Redesigning an antibody Fv against an Azospirillum protein

The target is a polymerase nucleotidyl transferase domain-containing protein from Azospirillum.

Target sequence: MAVVDTRNDEKLQILLDRIVPALEPEAVYLFGSRARGDFDEDSDYDLLVIVPDDAPKERRSAVFAHAAKSGTGIPADIVPCRRSFFEANRNQVGTLSYKATHEGVRVYTI

Starting Fv, with heavy (H:) and light (L:) chains each numbered sequentially: VH: QVQLVQSGAEVKKPGASVKVSCKASGYTFTYDAIHWVRQAPGQGLEWMGYIIMKNGRTKYNEKFKGKATMTSDTSASTAYMELSSLRSDDTAVYYCARQNLYYGLYLDYWGQGTTVTVSS VL: DIVMTQSPSTLSASVGDRVTITCKASQSVYKYLAWYQQKPGKAPKLLISDATTLQSGVPSRFSGSGSGTEFTLTISSLQPDDFATYFCQQNDETPYTFGQGTKLEIK

Predicted complex (target, then binder):
């Protein structure tokens, strides 16, 4: 995979500054074209947001996750995922957890 | 130019407690975890745990749960680690180290270390 | 806990030699591995993150490679300043365990 410079990606930092306070995740993975390096300016950010298993149900919803980026104008697909689900599926081909683990970049972690 | 300055060396008797401080200068702990790592004499490095400076959340290596207590004073840009019920095998150098939560999980700045010696 | 095993434990080499240090994990840690250098009496210093990414200010003679369970740190032309102990650390899952260290001695 090509190396992607996520530390200098201004749009990504804007998204993380919204997502992290809202969802209080354990980790965030960037995947898709922006992680592979085959993106253009209009490509979406694909984010898998790993939340604690005991996170409030509201904070685990896709609706809540997408609301966090409201007003940024940055196209992004933000998918919350419980830690236990992520660990169970990170080696199962065809899942987002697998894509994040093997093709993605961990752009936030505690 | 992040700098972590730890409190000075301590000599303690078995059964005592010690509290080691780790103060950041040159920036504010907005997006940081402070990790604690110990190194016994002539030994390798052991990860003890971390504290998230903004909200005080901690994660401990199970080996040190009940031995170590990590706290923070965000307004003072200072993290603390208290070791309780000291035994001679707690003799080690204790390091604090910074992780910026957005740069990945690696420790890019380290304190100078605090030597804790436990002897009777 | 993920066990990180380094080899060799001690390595002697001459200035100008190419040096390779290996780190093995007891299970896949994917690319989530860092390398640190520690000189006597000093704190560790980060060299490489995410298996291959060179930290700013680290000489280009240092490089990292590997993924999954096996990783290497390479010094392409050994310098006197490289006398130190080198540690790997996995950072995929807690506890974030270190290897036991490789002491690099300059002949």
């Amino acid at each position: 995979m090509a190396v992607v410079d996520t530390r200098n990606d201004e749009k990504l930092q804007i998204l993380l500054d919204r997502i992290v306070p809202a969802l209080e995740p354990e980790a965030v993975y960037l995947f898709g074209s922006r992680a592979r390096g085959d993106f253009d300016e209009d490509s979406d950010y694909d984010l898998l947001v790993i939340v604690p298993d005991d996170a409030p149900k509201e904070r685990r919803s896709a609706v809540f996750a997408h609301a966090a980026k409201s007003g940024t104008g940055i196209p992004a697909d933000i998918v919350p995922c419980r830690r236990s689900f992520f660990e169970a599926n990170r080696n199962q081909v065809g899942t987002l957890s697998y894509k994040a683990t093997h093709e993605g970049v961990r752009v936030y972690t505690i | 130019q992040v700098q972590l300055v730890q409190s000075g060396a301590e000599v303690k008797k078995p059964g005592a407690s010690v509290k080691v401080s780790c103060k950041a200068s040159g920036y504010t702990f907005t997006y940081d975890a402070i990790h604690w790592v110990r190194q016994a004499p002539g030994q390798g490095l052991e990860w003890m745990g971390y504290i998230i400076m903004k909200n005080g959340r901690t994660k401990y290596n199970e080996k040190f749960k009940g031995k170590a207590t990590m706290t923070s004073d965000t307004s003072a840009s200072t993290a603390y680690m208290e070791l309780s019920s000291l035994r001679s095998d707690d003799t080690a150098v204790y390091y604090c180290a910074r992780q910026n939560l957005y740069y990945g999980l690696y420790l890019d700045y380290w304190g100078q270390g605090t030597t804790v010696t436990v002897s009777s | 806990d993920i066990v990180m095993t380094q080899s060799p434990s001690t390595l002697s080499a001459s200035v100008g030699d190419r040096v390779t240090i290996t780190c093995k994990a007891s299970q896949s840690v994917y690319k989530y591995l860092a390398w640190y250098q520690q000189k006597p009496g000093k704190a560790p210093k980060l060299l490489i993150s995410d298996a291959t990414t060179l930290q700013s200010g680290v000489p280009s003679r240092f490089s990292g490679s590997g993924s999954g369970t096996e990783f290497t740190l390479t010094i392409s032309s050994l310098q006197p300043d490289d006398f130190a102990t080198y540690f790997c650390q996995q950072n995929d899952e807690t506890p974030y365990t270190f290897g036991q260290g490789t002491k690099l001695e300059i002949k």

All structures and changes in binding described here are predictions, not measurements.

The first design carries the replacement L:E93Y. Versus the starting Fv, it is predicted to be the stronger binder. The original glutamate in CDR-L3 lies close to target E87, placing two negative charges together. Tyrosine is neutral and packs against E87, so the gain probably comes from trading repulsion for a useful contact. This design becomes the current lead.

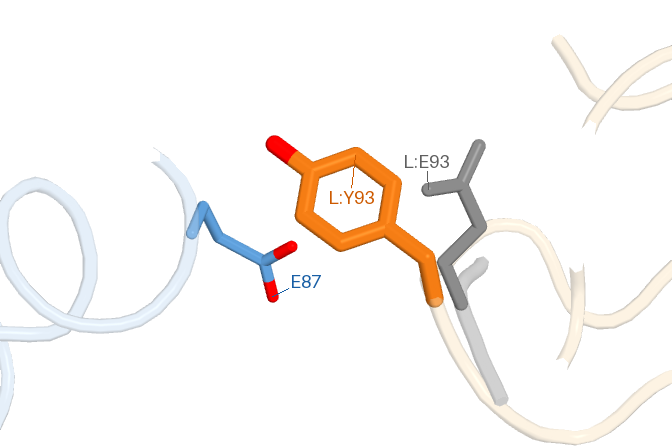
L:E93Y beside target E87, with the old side chain in gray, the new one in orange and the target in blue. Throughout, dashed lines are the polar contacts of just the one model drawn; the discussion ignores those that don't recur across predictions.

As for L:Y30P, L:N91D and L:D92P together, the Fv is predicted to bind far worse. In the current lead, L:Y30 of CDR-L1 rests against target R90, N91, T101 and H102 and hydrogen bonds to that asparagine. In CDR-L3, L:N91 hydrogen bonds to target R106, and L:D92 forms a salt bridge with target R90. The variant cannot be placed reliably on the target. The prolines remove interacting side chains and may distort both loops, but no single replacement can be blamed.

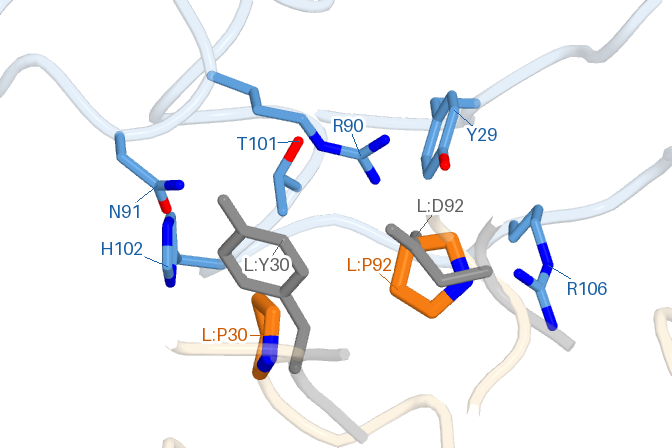
L:Y30P and L:D92P with target Y29, R90, N91, T101, H102 and R106.

Our model estimates that H:I52P diminishes binding. The CDR-H2 isoleucine packs against I110, the target's last residue, whereas proline finds no lasting contact. A salt bridge appears between H:R57 and target E24, but it apparently cannot offset the lost packing or the constraint that proline places on the backbone. Isoleucine stays.

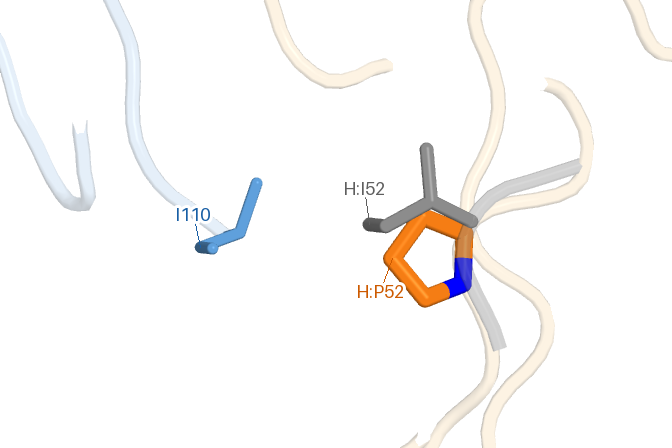
H:I52P near target I110.

As far as binding the target goes, H:L101V is predicted to be neutral. Like leucine, valine at this CDR-H3 position lies against target Y108 and I110 and keeps a main-chain hydrogen bond with target T109, which may explain the tolerance. Elsewhere, L:Y96 gains packing with target I110 while H:Y102 loses it with target V20. The current lead is unchanged.

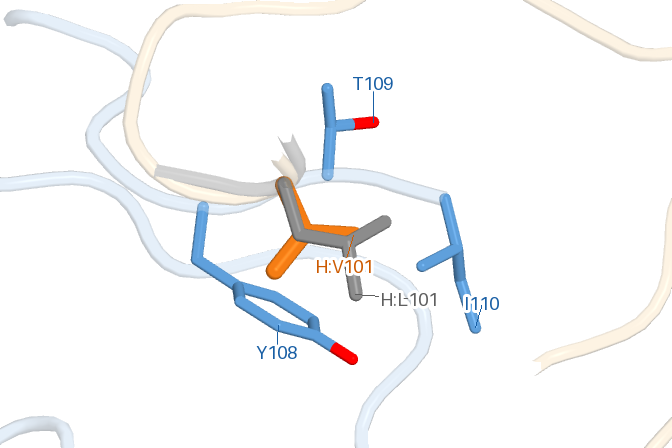
H:L101V with target Y108, T109 and I110.

After L:D92W, the Fv is expected to show a large loss in affinity relative to the current lead. Tryptophan cannot reproduce the aspartate's salt bridge with target R90, and it needs much more room. No dependable model of the complex emerges, so lost charge pairing and crowding both remain possible causes. The aspartate is retained.

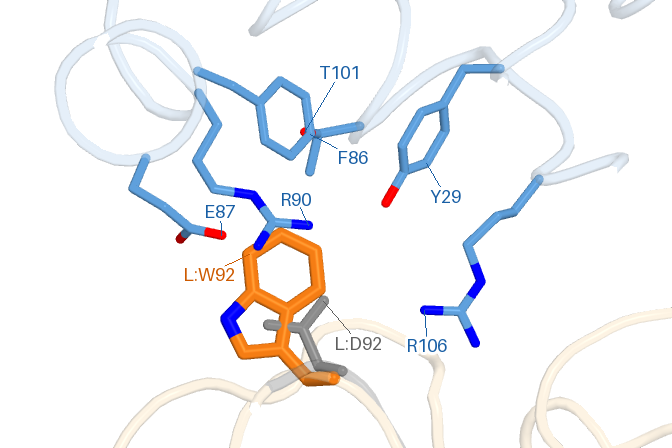
L:D92W laid onto the earlier design's pose, among target residues including E87, R90 and R106.

Versus the current lead, the H:Y50H design is predicted to bind more strongly. Tyrosine in CDR-H2 packs against target I110, while the smaller histidine only grazes it. L:Y30 also loses its packing with target H102. These reduced contacts do not explain the improvement. The design, carrying L:E93Y and H:Y50H, becomes the current lead.

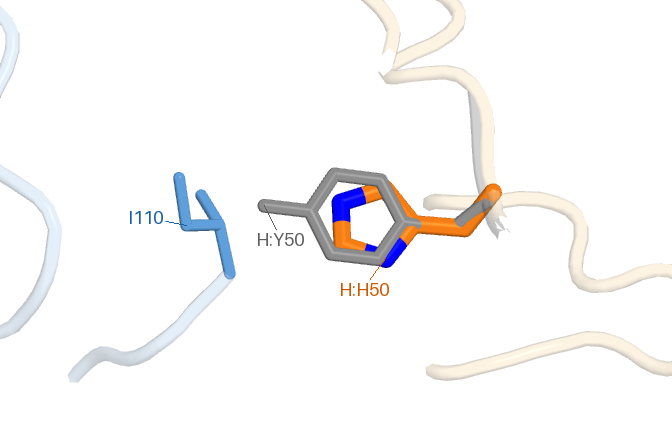
H:Y50H beside target I110.

As for L:Y96F, the Fv is expected to bind about as well as before. The CDR-L3 tyrosine packs against target I110 and hydrogen bonds to its backbone. Phenylalanine lacks the hydroxyl and makes only a glancing contact, and a hydrogen bond from L:N91 to target R106 also disappears. These bonds may contribute little net energy, as often happens when water can satisfy the same groups. The replacement is not kept.

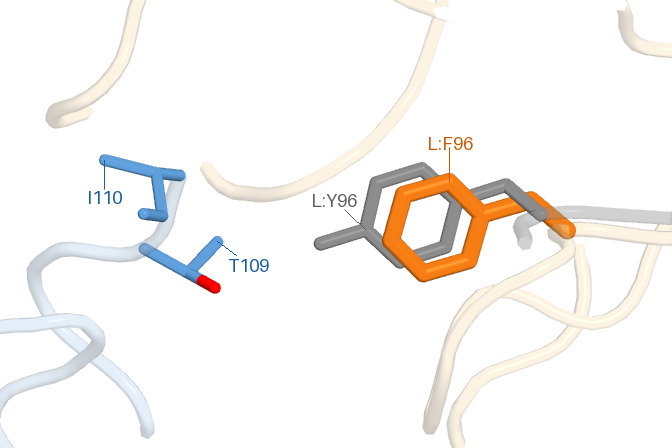
L:Y96F with target T109 and I110.

Our model estimates that H:L101I weakens binding. Isoleucine still meets target Y108, but loses leucine's packing with target I110 and its main-chain hydrogen bond with target T109. New contacts from H:R57 to target E24 and from H:Y102 to target Q13 seem not to compensate. Branching next to the backbone cannot be the whole cause, since valine shares it and is tolerated. Isoleucine's particular shape may fit less well, and leucine stays.

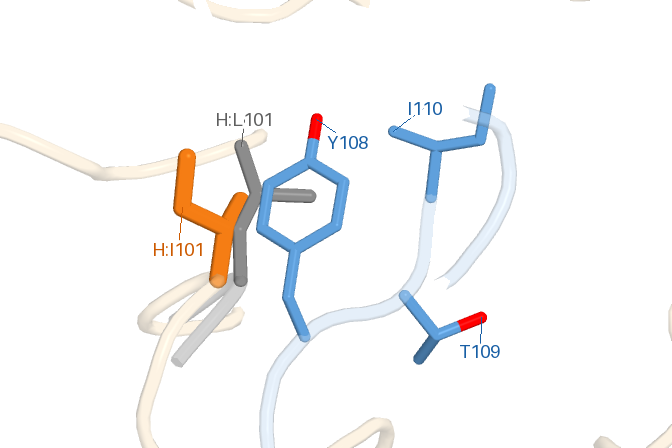
H:L101I with target Y108, T109 and I110.

For predicted binding, H:L101V is again neutral, this time in the presence of H:Y50H. Valine preserves the packing with target Y108 and I110 and the backbone bond to target T109. In this arrangement of the loop, keeping those interactions seems to matter more than side-chain length. The current lead stands.

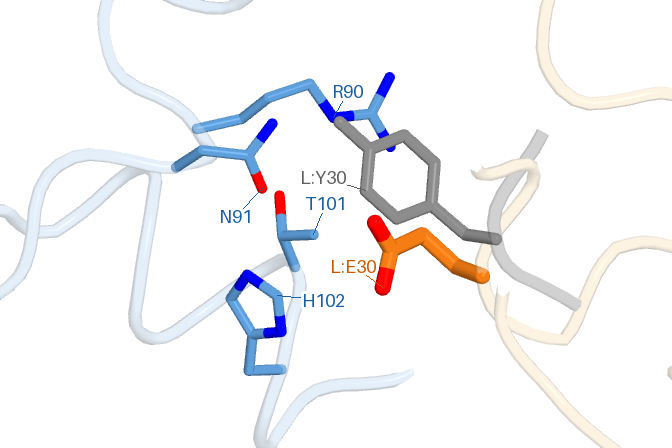
H:L101V beside target Y108, T109 and I110.

After L:Y30E, the computed affinity falls far below that of the current lead. Tyrosine packs against target R90 and T101 and hydrogen bonds to target N91, while glutamate keeps only the T101 contact. Although an acid might seem a good partner for R90, no salt bridge forms. L:Y32 and H:Y106 gain contacts elsewhere without rescuing the design, which suggests that this patch needs the broad ring and hydroxyl of tyrosine.

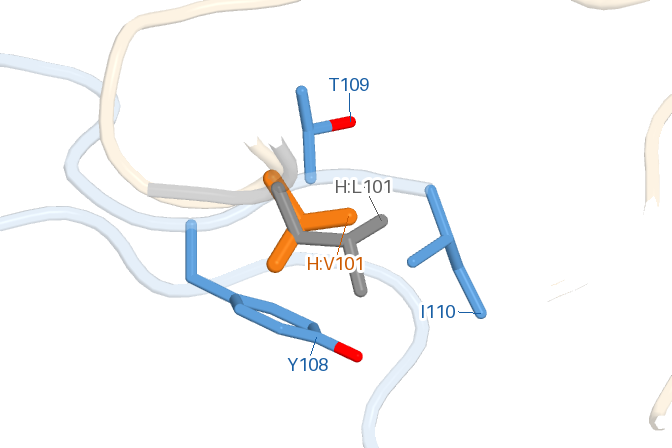
L:Y30E with target R90, N91, T101 and H102.

Versus the current lead, the design combining H:K54R, H:G104R and L:N91D is predicted to be a much weaker binder. Neither lysine nor arginine at heavy position 54 engages the target steadily. H:G104 only brushes target T109, and its replacement only brushes target R106. L:D91 keeps the backbone hydrogen bond to R106 and adds a salt bridge. However, the Fv shifts, separating H:L101 from target I110, H:L105 from target T109 and H:Y106 from target R7. This loosening of CDR-H3 plausibly outweighs the new charge pair, and the design is set aside.

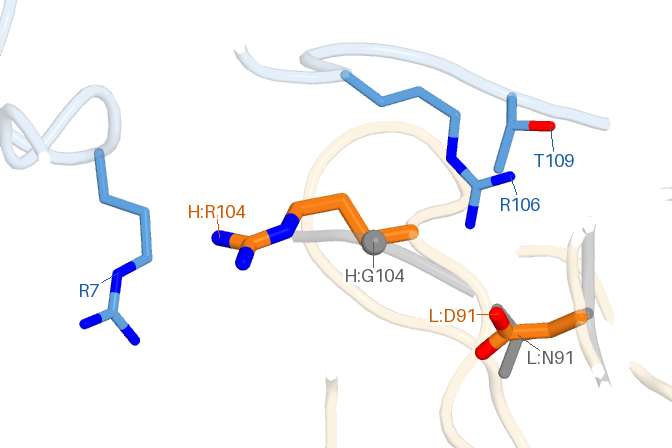
H:G104R and L:N91D with target R7, R106 and T109.

As for H:H50Y, H:G104R and L:N91D together, the Fv ends up with better predicted binding. The restored H:Y50 packs against target I110, which histidine scarcely reaches, and L:D91 again turns a hydrogen bond with target R106 into a salt bridge. The Fv shifts here too, but now H:R104 does much more than glycine: it pairs with target D17, lies against target Y108 and makes a main-chain hydrogen bond with target T109. H:L101 gives up its contacts with target Y108, T109 and I110, while H:Y31 reaches target P21 and E24 and H:R57 bonds to the E24 backbone.

This design differs from the preceding one only at heavy positions 50 and 54, so the value of H:R104 and L:D91 appears to depend on one or both of those residues. It becomes the current lead, with L:E93Y still in place.

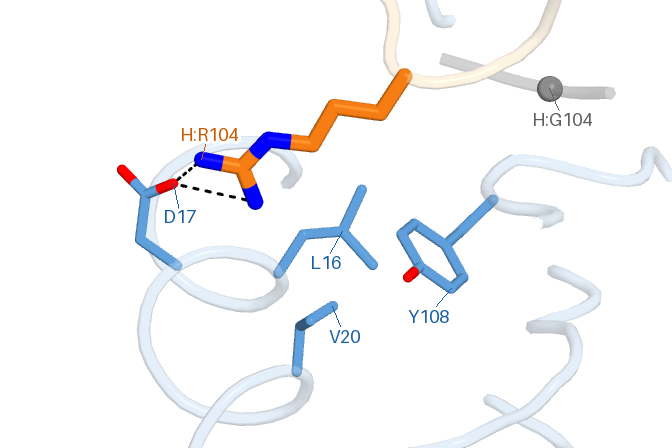
H:G104R with target L16, D17, V20 and Y108, the old binder laid onto the new pose.

Our model estimates that combining H:R57N, L:Y30H and L:D91E greatly diminishes binding. In the current lead, H:R57 holds target E24 through packing, a hydrogen bond and a salt bridge, L:Y30 covers the patch around target R90 and T101, and L:D91 pairs with target R106. The replacements remove a positive charge, shrink a ring and lengthen an acid. The variant's position on the target is too uncertain to show which matters most, and none is kept.

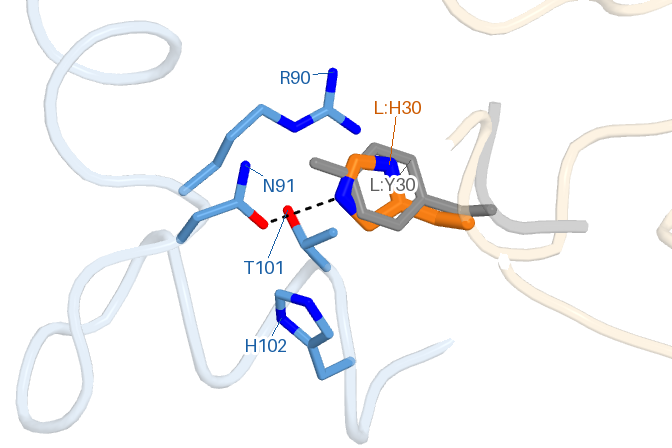
L:Y30H with target R90, N91, T101 and H102.

As far as modelled binding goes, H:R104K is neutral. Lysine keeps the packing against target Y108 but loses both the salt bridge to target D17 and the backbone bond to target T109. A long, positively charged side chain lying along Y108 may therefore be enough, without arginine's exact polar contacts. The current lead keeps arginine.

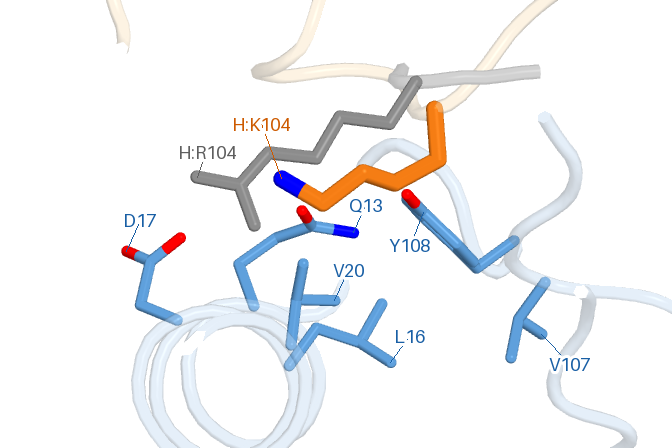
H:R104K among target residues including D17, V20 and Y108.

After H:A33L, H:Y102W and H:Y103H, the Fv is expected to lose much of its affinity. Locally, the contacts look favorable. Leucine in CDR-H1 packs against target I110, which alanine hardly meets. Tryptophan spreads over target Q13, L16, D17, V20 and Y108, where tyrosine only skims Q13, and histidine maintains the contact with target R7. Elsewhere, however, H:Y31 and H:R57 lose interactions with target E24, and L:D50 loses its salt bridge with target R106. The added bulk may unseat other loops, though the replacements cannot be judged separately. All are discarded.

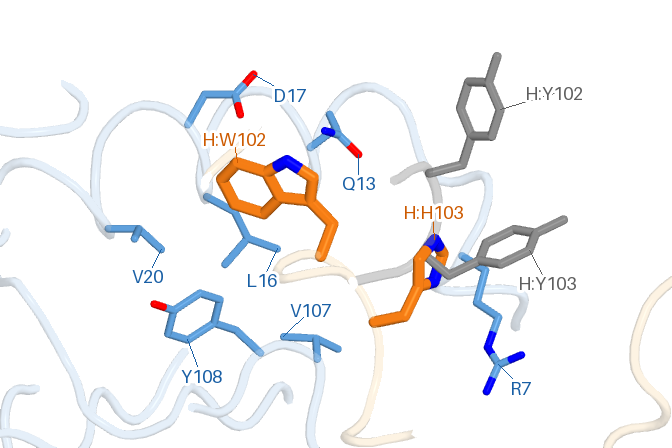
H:Y102W and H:Y103H near target R7, Q13, D17 and Y108, the old binder laid onto the new pose.

Versus the current lead, the H:I52T design is predicted to be an equally good binder. Threonine retains little of isoleucine's contact with target I110. H:Y31 and H:R57 lose interactions with target E24, but H:R57 gains packing with target P52 and a salt bridge with target D54, perhaps balancing the losses. This tolerance hints that the earlier proline penalty involves more than packing alone. The replacement is not carried forward.

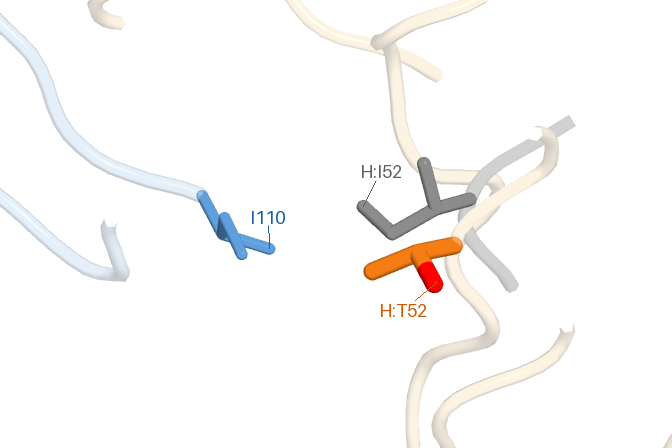
H:I52T beside target I110.

As for H:Y102F, predicted binding ends up about where it was. Phenylalanine packs against target Q13, which tyrosine touches only lightly. Neither the hydroxyl nor this extra contact appears to count for much, and the current lead remains.

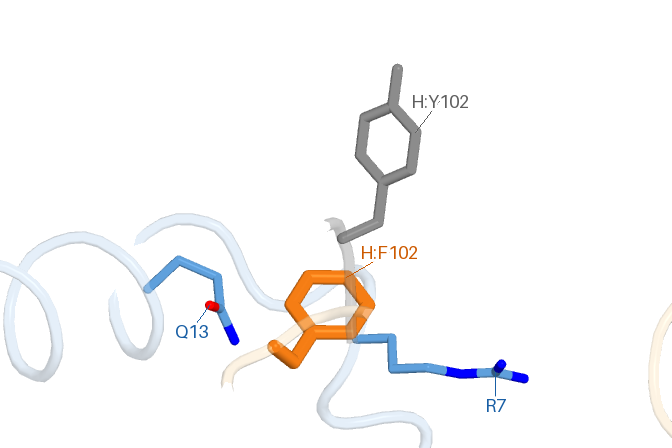
H:Y102F with target R7 and Q13, the old binder laid onto the new pose.

Our model estimates that H:R104W, H:L105I and L:D91S together reduce binding. Tryptophan lies against target R7, abandoning arginine's contacts with target D17, Y108 and T109. Isoleucine meets target T109 and I110, whereas leucine covers target V107 and Y108. Serine hydrogen bonds to target R106 but cannot form a salt bridge, and H:Q99 loses its bond to the T109 backbone. A rearranged CDR-H3 and weaker charge pairing probably share responsibility, despite new H:R57 contacts with target P52 and D54.

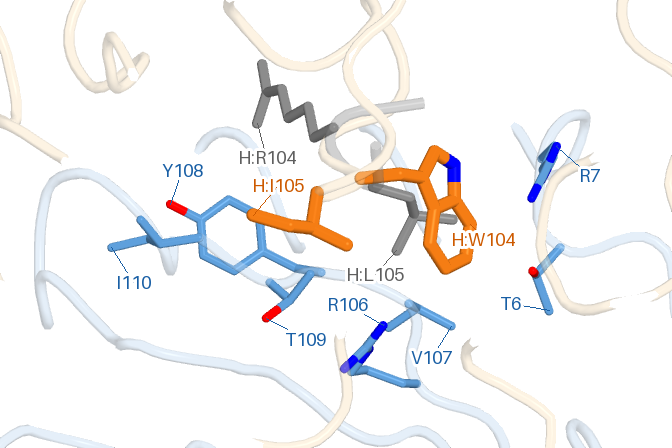
H:R104W and H:L105I among target residues including R7, V107, Y108, T109 and I110.

The best design overall is the one produced by H:H50Y, H:G104R and L:N91D. Because heavy position 50 returns to tyrosine, it differs from the starting Fv only by H:G104R, L:N91D and L:E93Y. It is predicted to bind far better than the start, and its interface is modelled with confidence.

Final sequence: VH: QVQLVQSGAEVKKPGASVKVSCKASGYTFTYDAIHWVRQAPGQGLEWMGYIIMKNGRTKYNEKFKGKATMTSDTSASTAYMELSSLRSDDTAVYYCARQNLYYRLYLDYWGQGTTVTVSS VL: DIVMTQSPSTLSASVGDRVTITCKASQSVYKYLAWYQQKPGKAPKLLISDATTLQSGVPSRFSGSGSGTEFTLTISSLQPDDFATYFCQQDDYTPYTFGQGTKLEIK

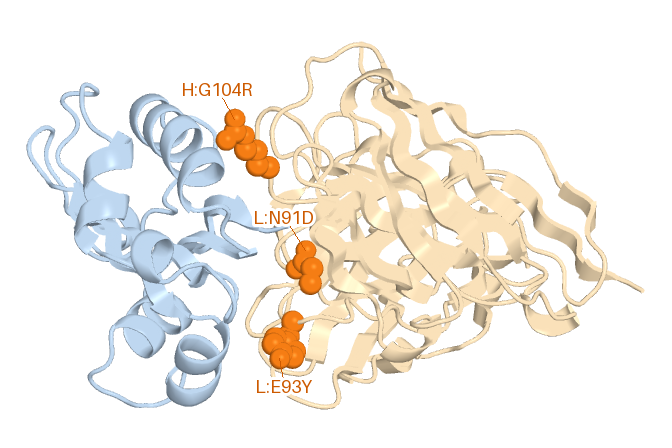
The whole final complex, with the target in pale blue, the binder in pale orange and side chains that differ from the start as orange spheres.

The predictions favor a binder that grips the target's terminal segment, R106 to I110, and complements the charges around it. On the heavy chain, this means a long basic residue, arginine or lysine, at position 104 against target Y108, with H:L105 packed alongside and H:Q99 bonded to the target T109 backbone. H:Y50 and H:I52 meet target I110, while H:Y31 and H:R57 reach target E24. On the light chain, the favored residues are tyrosine at 30 over target R90 and T101, aspartate at 92 opposite target R90, and a neutral tyrosine at 93 beside target E87. L:D50 and L:D91 pair with target R106, although L:D91 and H:R104 are favored only as a combination with H:Y50 and H:K54.

The predictions tolerate H:I52T, H:L101V, H:Y102F and L:Y96F where tested, without rewarding them. They disfavor glutamate at light positions 30 and 93, tryptophan at light position 92, proline at heavy position 52 and, in the earlier loop arrangement, isoleucine at heavy position 101. They also caution against bulky combinations that add local packing at the expense of contacts made by other loops.